How does an antibody grip a surface that mixes exposed hydrophobic side chains with charged loops? Burying the first is favorable, but covering the second strips away water that the binder must replace with polar partners. That is the problem posed by this DUF2577 family protein from Cellulosilyticum.

Target sequence: MINNPYNGILSIIKQQNNTSSPAVVIGKVISNNPLSVSIGELFLDREDLMVNENIKGFNQGDTLAMVPTSNKQKYIILCKVVNL

Starting antibody Fv: VH: DVQLQESGPSLVKPSQTLSLTCSVTGDSITSGAWSWIRKFPGNRLEYMGYVASEENTYYNPSLKSRISITRDTSKNQYYLDLNSVTTEDTATYYCANNQLSYWGQGTLVTVSA VL: DIVLTQSPATLSVTPGNSVSLSCRASQSIRRKLHWYQQKSHESPRLLIKFADELESGIPSRFSGSGSGTDFTLSINSVETEDFGMYFCQQSLLLPATFGGGTKLEIK

Structure prediction before any mutation:
């Protein structure tokens, strides 16, 4: 069982390199009530997001590791990330 | 209910900085992102940008580096600064929440010598 | 930027009749299309969000439809307070963009 979301992200990246899907993308929290997220110019709102239920909350400016669903109608928020 | 109200000068000279204030009541500005939109003569609307925090802003590329949107959480206000204005910046300026569901009443700013 | 083209530019209607307003996007915006009314000397008022969701407090004579690139705002039995400007707005990509508007006026 993966307790570390960083290891989950790495597994997805390896699958991307060996197959054509999915790619991990970085999102930025625009607002937290209601939740909205941008990926570059792409604006994501309530219709676009699925959230890891273990995340306790979001703050404006949080950086997120995300993956699209296979049909790209949704983006799954995997975890919050920070730059070191 | 959230209410927004623009304030600032109605006349600005070319080359000066246009500065506007949006006062927000009924919600804390730290709970979301807050936008500026303008409407030109002839009914063209332009989204200018938003502020969510000091490190989370968006500016329309059409405004390049002329625009700055900032906030003061202690006053529950956010601000528009538009540098180096020309007569083409004459418009009615609106503040709005990020969802564009609550709008201020708008303030006409005329840029004229 | 995503361009939204509204047609017609002006629509004249006798109160009591029904009308439809068109908004066409330059690329698919899925259902990320919103409709606003703006009367003289007022700020824009959100009517329809996400193509077909009626905003709270908006009369049920307003409805929206469409997805992808073609969207329609319908007003069933136009009332005198409905005259004014109507704008569509997309929220798929930043910056948000607006259509050029349709003026609804009395015939």
């Amino acid at each position: 069982m993966i307790n570390n979301p960083y290891n989950g992200i790495l597994s997805i990246i390896k699958q991307q390199n060996n197959t054509s899907s999915p790619a991990v993308v970085i999102g930025k929290v625009i607002s937290n009530n209601p939740l909205s997220v941008s990926i570059g110019e792409l604006f994501l709102d309530r219709e676009d997001l699925m959230v890891n239920e273990n995340i306790k909350g979001f703050n404006q400016g949080d950086t997120l590791a995300m993956v699209p669903t296979s049909n790209k109608q949704k983006y799954i928020i995997l975890c919050k990330v920070v730059n070191l | 209910d959230v209410q927004l109200q623009e304030s600032g000068p109605s006349l600005v000279k070319p080359s000066q900085t246009l500065s506007l204030t949006c006062s927000v009541t009924g919600d804390s500005i730290t709970s979301g992102a807050w936008s500026w939109i303008r409407k030109f003569p002839g009914n063209r609307l332009e989204y200018m940008g938003y502020v969510a925090s000091e490190e989370n802003t968006y500016y329309n590329p059409s405004l390049k580096s002329r625009i700055s949107i900032t906030r003061d959480t202690s006053k529950n206000q956010y601000y528009l600064d538009l540098n180096s204005v020309t007569t083409e910046d004459t418009a009615t300026y609106y503040c709005a929440n990020n969802q564009l569901s609550y709008w201020g009443q708008g303030t006409l700013v005329t840029v004229s010598a | 930027d995503i361009v939204l083209t509204q047609s017609p530019a002006t629509l004249s209607v006798t109160p009591g009749n029904s009308v439809s307003l068109s908004c066409r996007a330059s690329q698919s915006i899925r259902r990320k299309l919103h409709w606003y009314q703006q009367k003289s000397h007022e700020s824009p008022r959100l009517l329809i969000k996400f193509a077909d969701e009626l905003e709270s407090g908006i009369p049920s004579r307003f409805s929206g439809s469409g997805s992808g690139t073609d969207f329609t705002l319908s007003i069933n039995s136009v009332e005198t307070e409905d005259f004014g400007m109507y704008f569509c707005q997309q929220s798929l990509l930043l910056p948000a963009t607006f259509g050029g508007g349709t003026k609804l006026e009395i015939k």

Heavy-chain residues carry the prefix H:, light-chain residues L:, and target residues none. Numbering runs sequentially along each chain, following no antibody scheme. Every structure and outcome here comes from computational prediction, with nothing measured at the bench. The starting Fv is the current lead until a variant improves on it.

## Variant 1: The heavy-chain loops

What does H:Ser31Tyr/H:Asn56Glu/H:Asn98Trp do?

Result: It is predicted to weaken binding. In the lead, H:Asn56 of CDR-H2 rests against Lys28 and hydrogen-bonds to the Val29 backbone, while the other two positions only graze the target. The variant cannot be placed reliably, so we cannot say whether the bulky rings or the new charge are responsible.

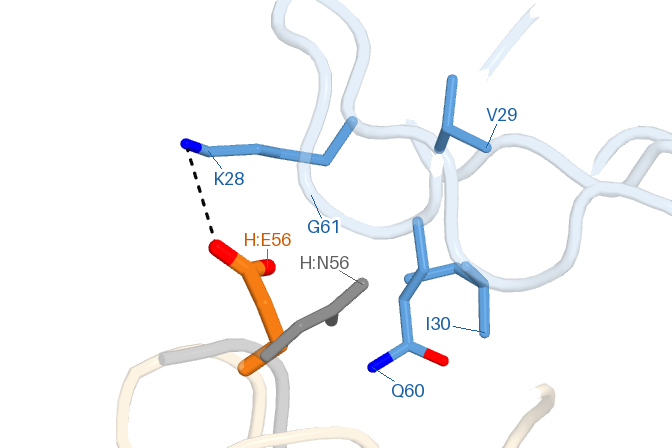
H:Asn56Glu near Lys28 and Val29, with the old side chain gray, the new one orange and target residues blue. These views use one predicted model apiece and draw its polar contacts as dashes; the text follows the consensus of the predictions, so the two can differ.

## Variant 2: CDR-H1 and CDR-H3

How does H:Gly32Ser/H:Gln99Phe fare?

Result: The pair is predicted to strengthen binding and becomes the current lead. H:Ser32 keeps glycine's backbone hydrogen bond to Gln60. H:Gln99 lay against Pro34, whereas phenylalanine also covers Ser36 and Phe43. A ring plausibly suits this largely nonpolar patch, although the two substitutions share the credit.

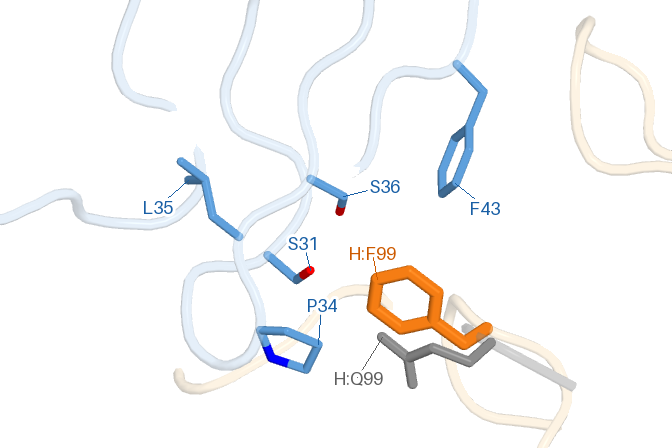
H:Gln99Phe beside Pro34, Ser36 and Phe43.

## Variant 3: A hydroxyl in CDR-L2

What follows from L:Phe50Tyr?

Result: This substitution is predicted to strengthen binding greatly, and it is carried forward. Phenylalanine leaned on Asp45. Tyrosine hydrogen-bonds to it and lies along Asp45, Arg46 and Glu47, probably because its hydroxyl gives a covered carboxylate a partner. Nearby, L:Arg30 gains backbone hydrogen bonds to Glu47 and Gln73, and L:Glu53 no longer crowds the like charge of Glu47.

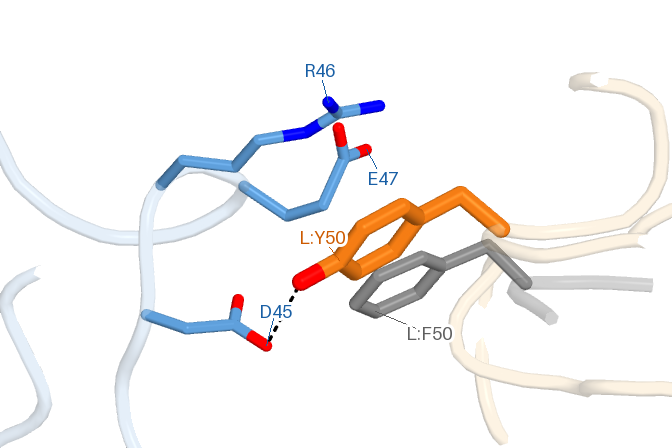
L:Phe50Tyr beside Asp45, Arg46 and Glu47.

## Variant 4: CDR-H1 and CDR-H2

And if we make H:Thr30Leu/H:Tyr50Asn?

Result: The change is predicted to weaken binding sharply. Position H:30 merely brushes Gln60 with either side chain. H:Tyr50, however, covered Ile30, and the short, polar asparagine finds no lasting partner. Uncovering that hydrophobic residue is the likelier cause, though L:Arg30 and L:Arg31 also lose interactions with Glu47.

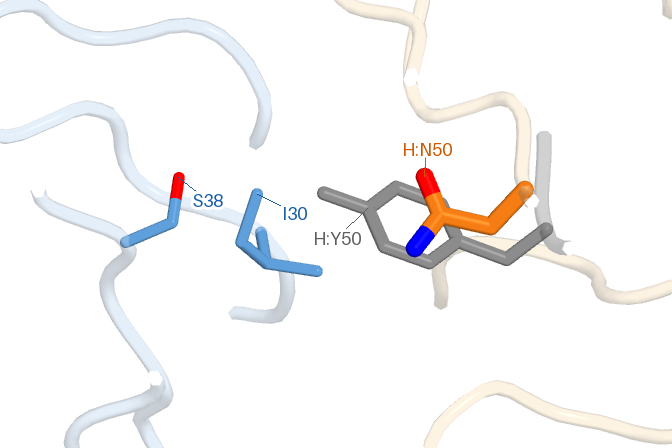
H:Tyr50Asn near Ile30 and Ser38.

## Variant 5: CDR-L1 and CDR-L3

What about L:Arg31Glu/L:Leu92Val?

Result: Predicted binding is essentially unchanged, and the lead stays. The L:Arg31 salt bridge to Glu47 gives way to neighboring negative charges. L:Val92 keeps the backbone hydrogen bond to Phe43 but loses leucine's contact with Leu42. Both changes look costly, so the contacts do not explain this tolerance.

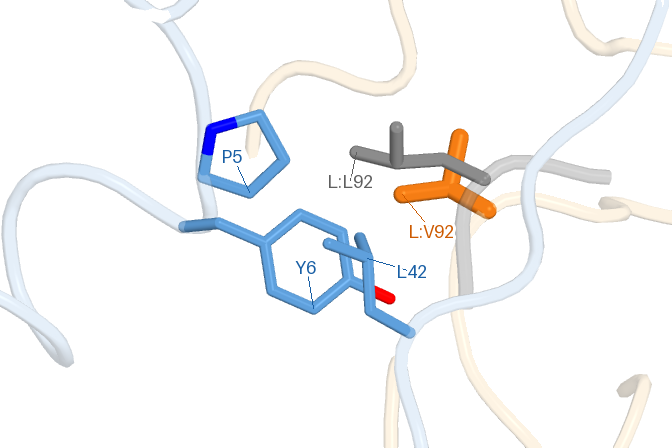
L:Leu92Val with Pro5, Tyr6 and Leu42.

## Variant 6: Both CDR2 loops and CDR-H1

Where does H:Ala33Gly/H:Asn56Gly/L:Tyr50Phe take us?

Result: It is predicted to weaken binding severely. The substitutions remove the methyl group touching Ile30, the asparagine contacting Lys28 and Val29, and the hydroxyl at Asp45. Glycines may also loosen the loops. No dependable bound arrangement emerges, so the blame cannot be divided.

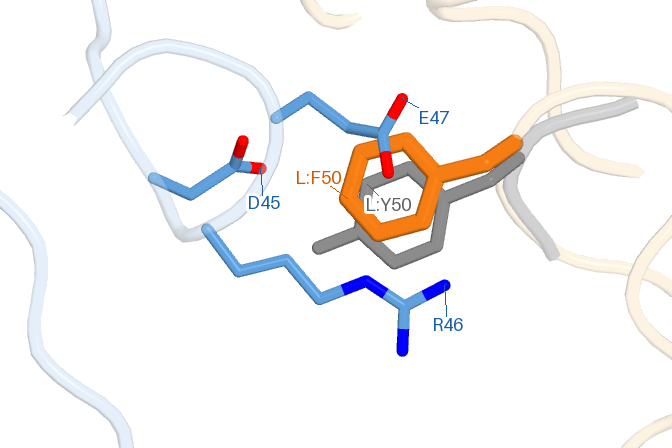
L:Tyr50Phe near Asp45, Arg46 and Glu47, with the variant laid onto the lead's pose.

## Variant 7: CDR-H1

What does H:Ser31Asn do alone?

Result: It leaves predicted binding about the same and is not kept. Serine and asparagine both just skim Asn32. Exchanging small polar groups at the rim apparently matters little.

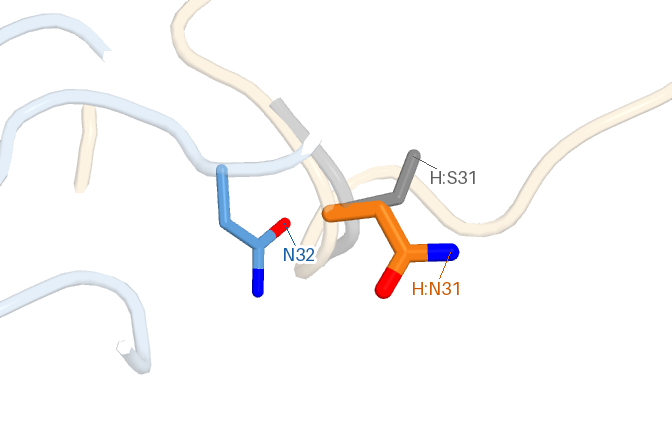
H:Ser31Asn beside Asn32.

## Variant 8: CDR-H1, CDR-H3 and CDR-L2

How does H:Ser31Asn/H:Phe99Gln/L:Tyr50Phe compare?

Result: This combination is predicted to weaken binding considerably. H:Gln99 retains Pro34 but gives up Ser36 and Phe43. L:Phe50 loses the Asp45 hydrogen bond and the contacts with Arg46 and Glu47, while L:Glu53 again approaches Glu47. Since H:Ser31Asn was neutral alone, the two reversions probably account for the decline.

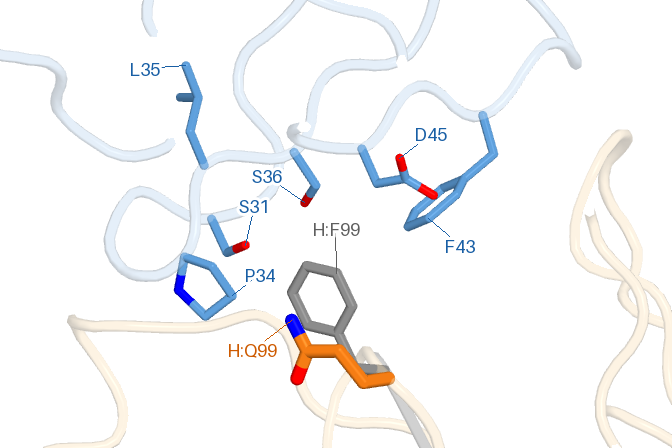
H:Phe99Gln near Pro34, Ser36 and Phe43.

## Variant 9: CDR-H1 and CDR-L3

What happens with H:Ser31Asn/L:Leu93Phe/L:Ala96Arg?

Result: Together they are predicted to strengthen binding, and all three enter the current lead. H:Asn31 forms a backbone-to-backbone hydrogen bond with Asn32. L:Phe93 takes over leucine's contact with Leu42, and L:Arg96 reaches Phe43, where alanine had no stable partner. H:Ala33 slips off Ile30. Fuller coverage of Leu42 and Phe43 may explain the gain, but neither light-chain substitution is tested alone.

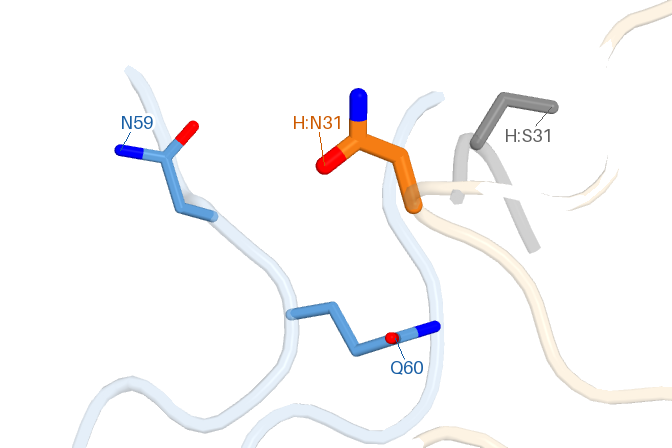
H:Ser31Asn near Asn59 and Gln60.

## Variant 10: Methionine in CDR-L3

What is the effect of L:Leu92Met?

Result: Methionine is predicted to weaken binding markedly. The backbone hydrogen bond to Phe43 survives, but the contact with Leu42 goes, as does that between L:Lys32 and Glu47. Valine also lost Leu42 in variant 5 without a net penalty, so that loss is an incomplete explanation.

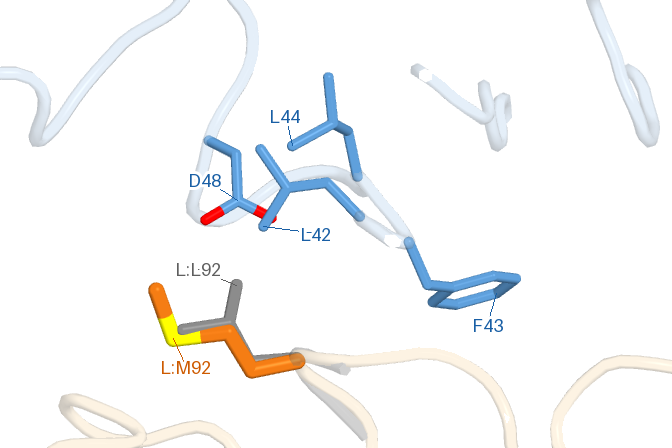
L:Leu92Met near Leu42, Phe43, Leu44 and Asp48.

## Variant 11: Asparagine in CDR-L3

And L:Leu92Asn?

Result: It too is predicted to weaken binding greatly. Again the backbone bond stays and the Leu42 contact disappears. Elsewhere, H:Asn98 leaves Phe43, L:Arg30 leaves Gln73, and the L:Arg31 salt bridge breaks. Perhaps a branched, nonpolar side chain supports this loop best, although valine was tried in an earlier lead and with another substitution.

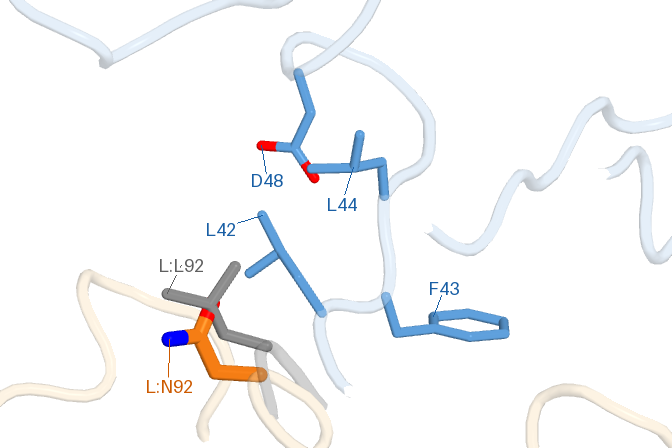
L:Leu92Asn near Leu42, Phe43, Leu44 and Asp48.

## Variant 12: The CDR-L3 proline

What comes of L:Pro95Gln?

Result: Glutamine is predicted to strengthen binding, giving a new lead. Neither side chain touches the target consistently, but the neighbors shift. L:Ser91 now meets Phe43, L:Phe93 meets Glu41, and L:Leu94 meets Ser38, while L:Leu92 leaves Leu42 and L:Lys32 leaves Glu47. Removing proline's backbone constraint may let the loop settle more closely.

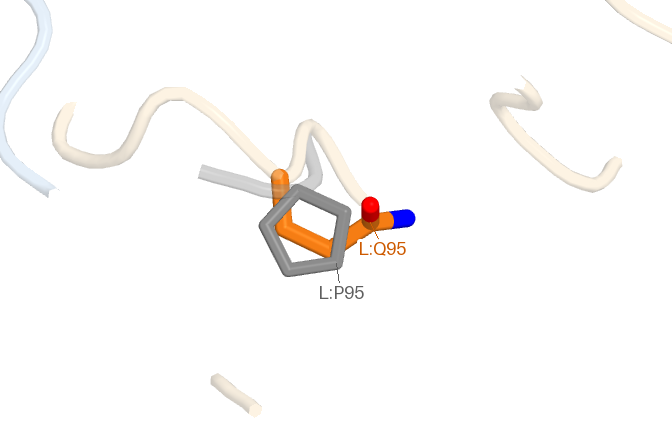
L:Pro95Gln, with no target residue close enough to draw.

## Variant 13: CDR-H1 and CDR-L2

What do we get from H:Asn31Ser/H:Ser32Gly/L:Tyr50Phe?

Result: The set is predicted to weaken binding. CDR-H1 keeps its backbone bond to Gln60 and adds another through H:Thr30. L:Phe50 touches Asp45 without hydrogen-bonding, L:Glu53 loses a salt bridge to Arg46, and L:Lys32 loses contacts with Phe43 and Asp48. Given variant 3, the missing hydroxyl is the main suspect.

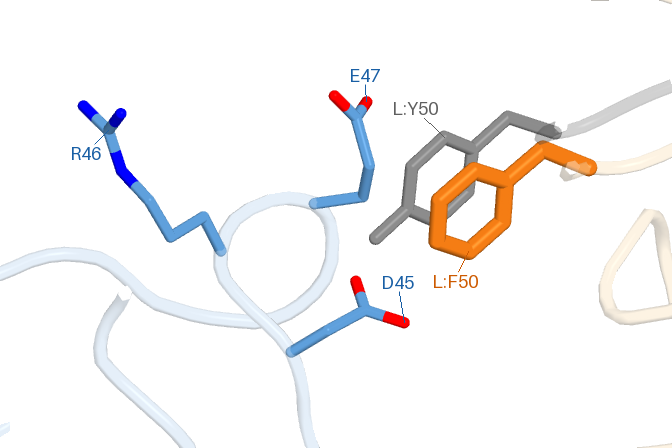
L:Tyr50Phe beside Asp45, Arg46 and Glu47.

## Variant 14: CDR-L2 and CDR-L3

How does L:Tyr50Phe/L:Leu94Thr perform?

Result: This pair is predicted to weaken binding substantially. The Asp45 hydrogen bond disappears again. L:Leu94 spread across Ser38, Glu41, Leu42 and Phe43. Threonine keeps the backbone bond to Glu41 and adds a side-chain bond there, but packs only against Phe43. Lost nonpolar coverage may add to the cost of the hydroxyl, though this variant cannot separate them.

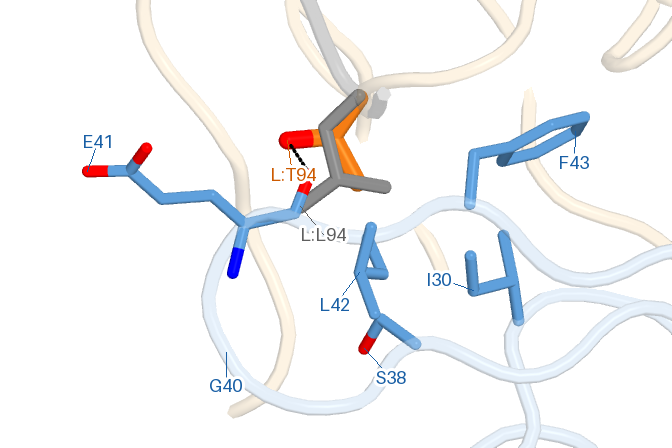
L:Leu94Thr near Ser38, Glu41, Leu42 and Phe43.

## Variant 15: CDR-L1

What does L:Arg31Met change?

Result: Predicted binding holds roughly level, so arginine stays. The salt bridge to Glu47 vanishes, and methionine finds no regular partner. As variant 5 also suggests, this ion pair seems to contribute little, perhaps because water solvates both charges well.

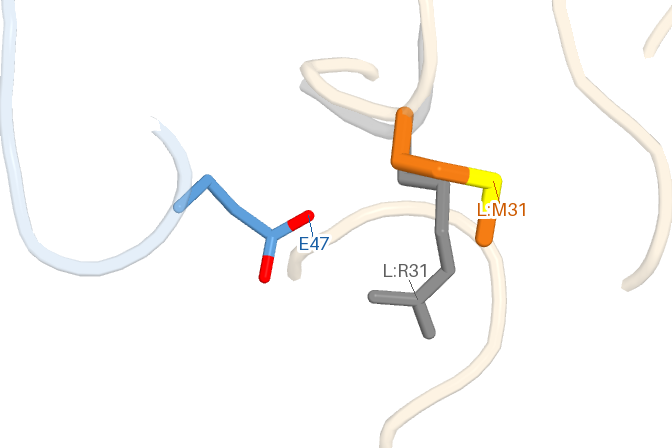
L:Arg31Met beside Glu47.

## The design and its target

The best design is variant 12, which has a confidently modelled interface and is predicted to bind far more strongly than the start. It carries H:Ser31Asn/H:Gly32Ser/H:Gln99Phe and L:Phe50Tyr/L:Leu93Phe/L:Pro95Gln/L:Ala96Arg.

Final sequence: VH: DVQLQESGPSLVKPSQTLSLTCSVTGDSITNSAWSWIRKFPGNRLEYMGYVASEENTYYNPSLKSRISITRDTSKNQYYLDLNSVTTEDTATYYCANNFLSYWGQGTLVTVSA VL: DIVLTQSPATLSVTPGNSVSLSCRASQSIRRKLHWYQQKSHESPRLLIKYADELESGIPSRFSGSGSGTDFTLSINSVETEDFGMYFCQQSLFLQRTFGGGTKLEIK

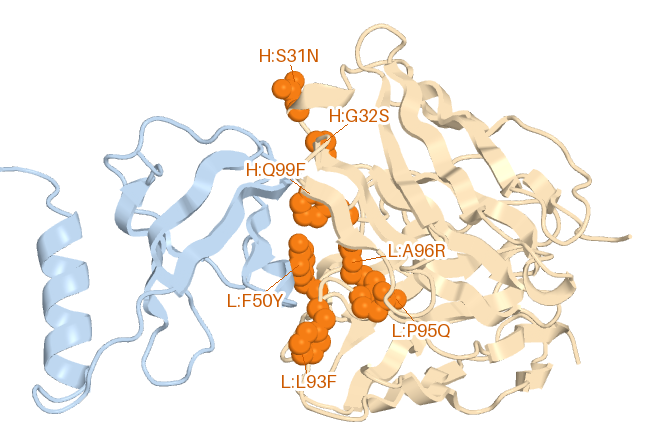
The final complex, with the target pale blue, the binder pale orange and side chains that differ from the start as orange spheres.

So what does this target want? Most clearly, the predictions favor tyrosine at L:50, whose ring lies along the charged loop while donating a hydrogen bond to Asp45. The modelled interface surrounds it with complementary charges: L:Arg30 and L:Lys32 for Asp48, L:Lys32 for Asp45, and L:Glu53 for Arg46. The charge at L:31 appears optional.

On the nonpolar patches, the predictions favor large hydrophobic side chains, although the evidence comes from combined substitutions: H:Tyr50 over Ile30, H:Phe99 over Pro34 and Phe43, and L:Phe93 and L:Leu94 around Leu42. CDR-L3 also does best with leucine at L:92 and glutamine in place of proline at L:95, with its backbone bonded to Glu41 and Phe43. H:Asn56 at Val29, and H:Ser32, H:Ala52 and H:Arg71 at Gln60, supply the heavy chain's hydrogen bonds.

The predictions argue against removing the L:Tyr50 hydroxyl or putting methionine or asparagine at L:92. More tentatively, they disfavor replacing the hydrophobic side chains at H:50, H:99 and L:94 with smaller polar ones.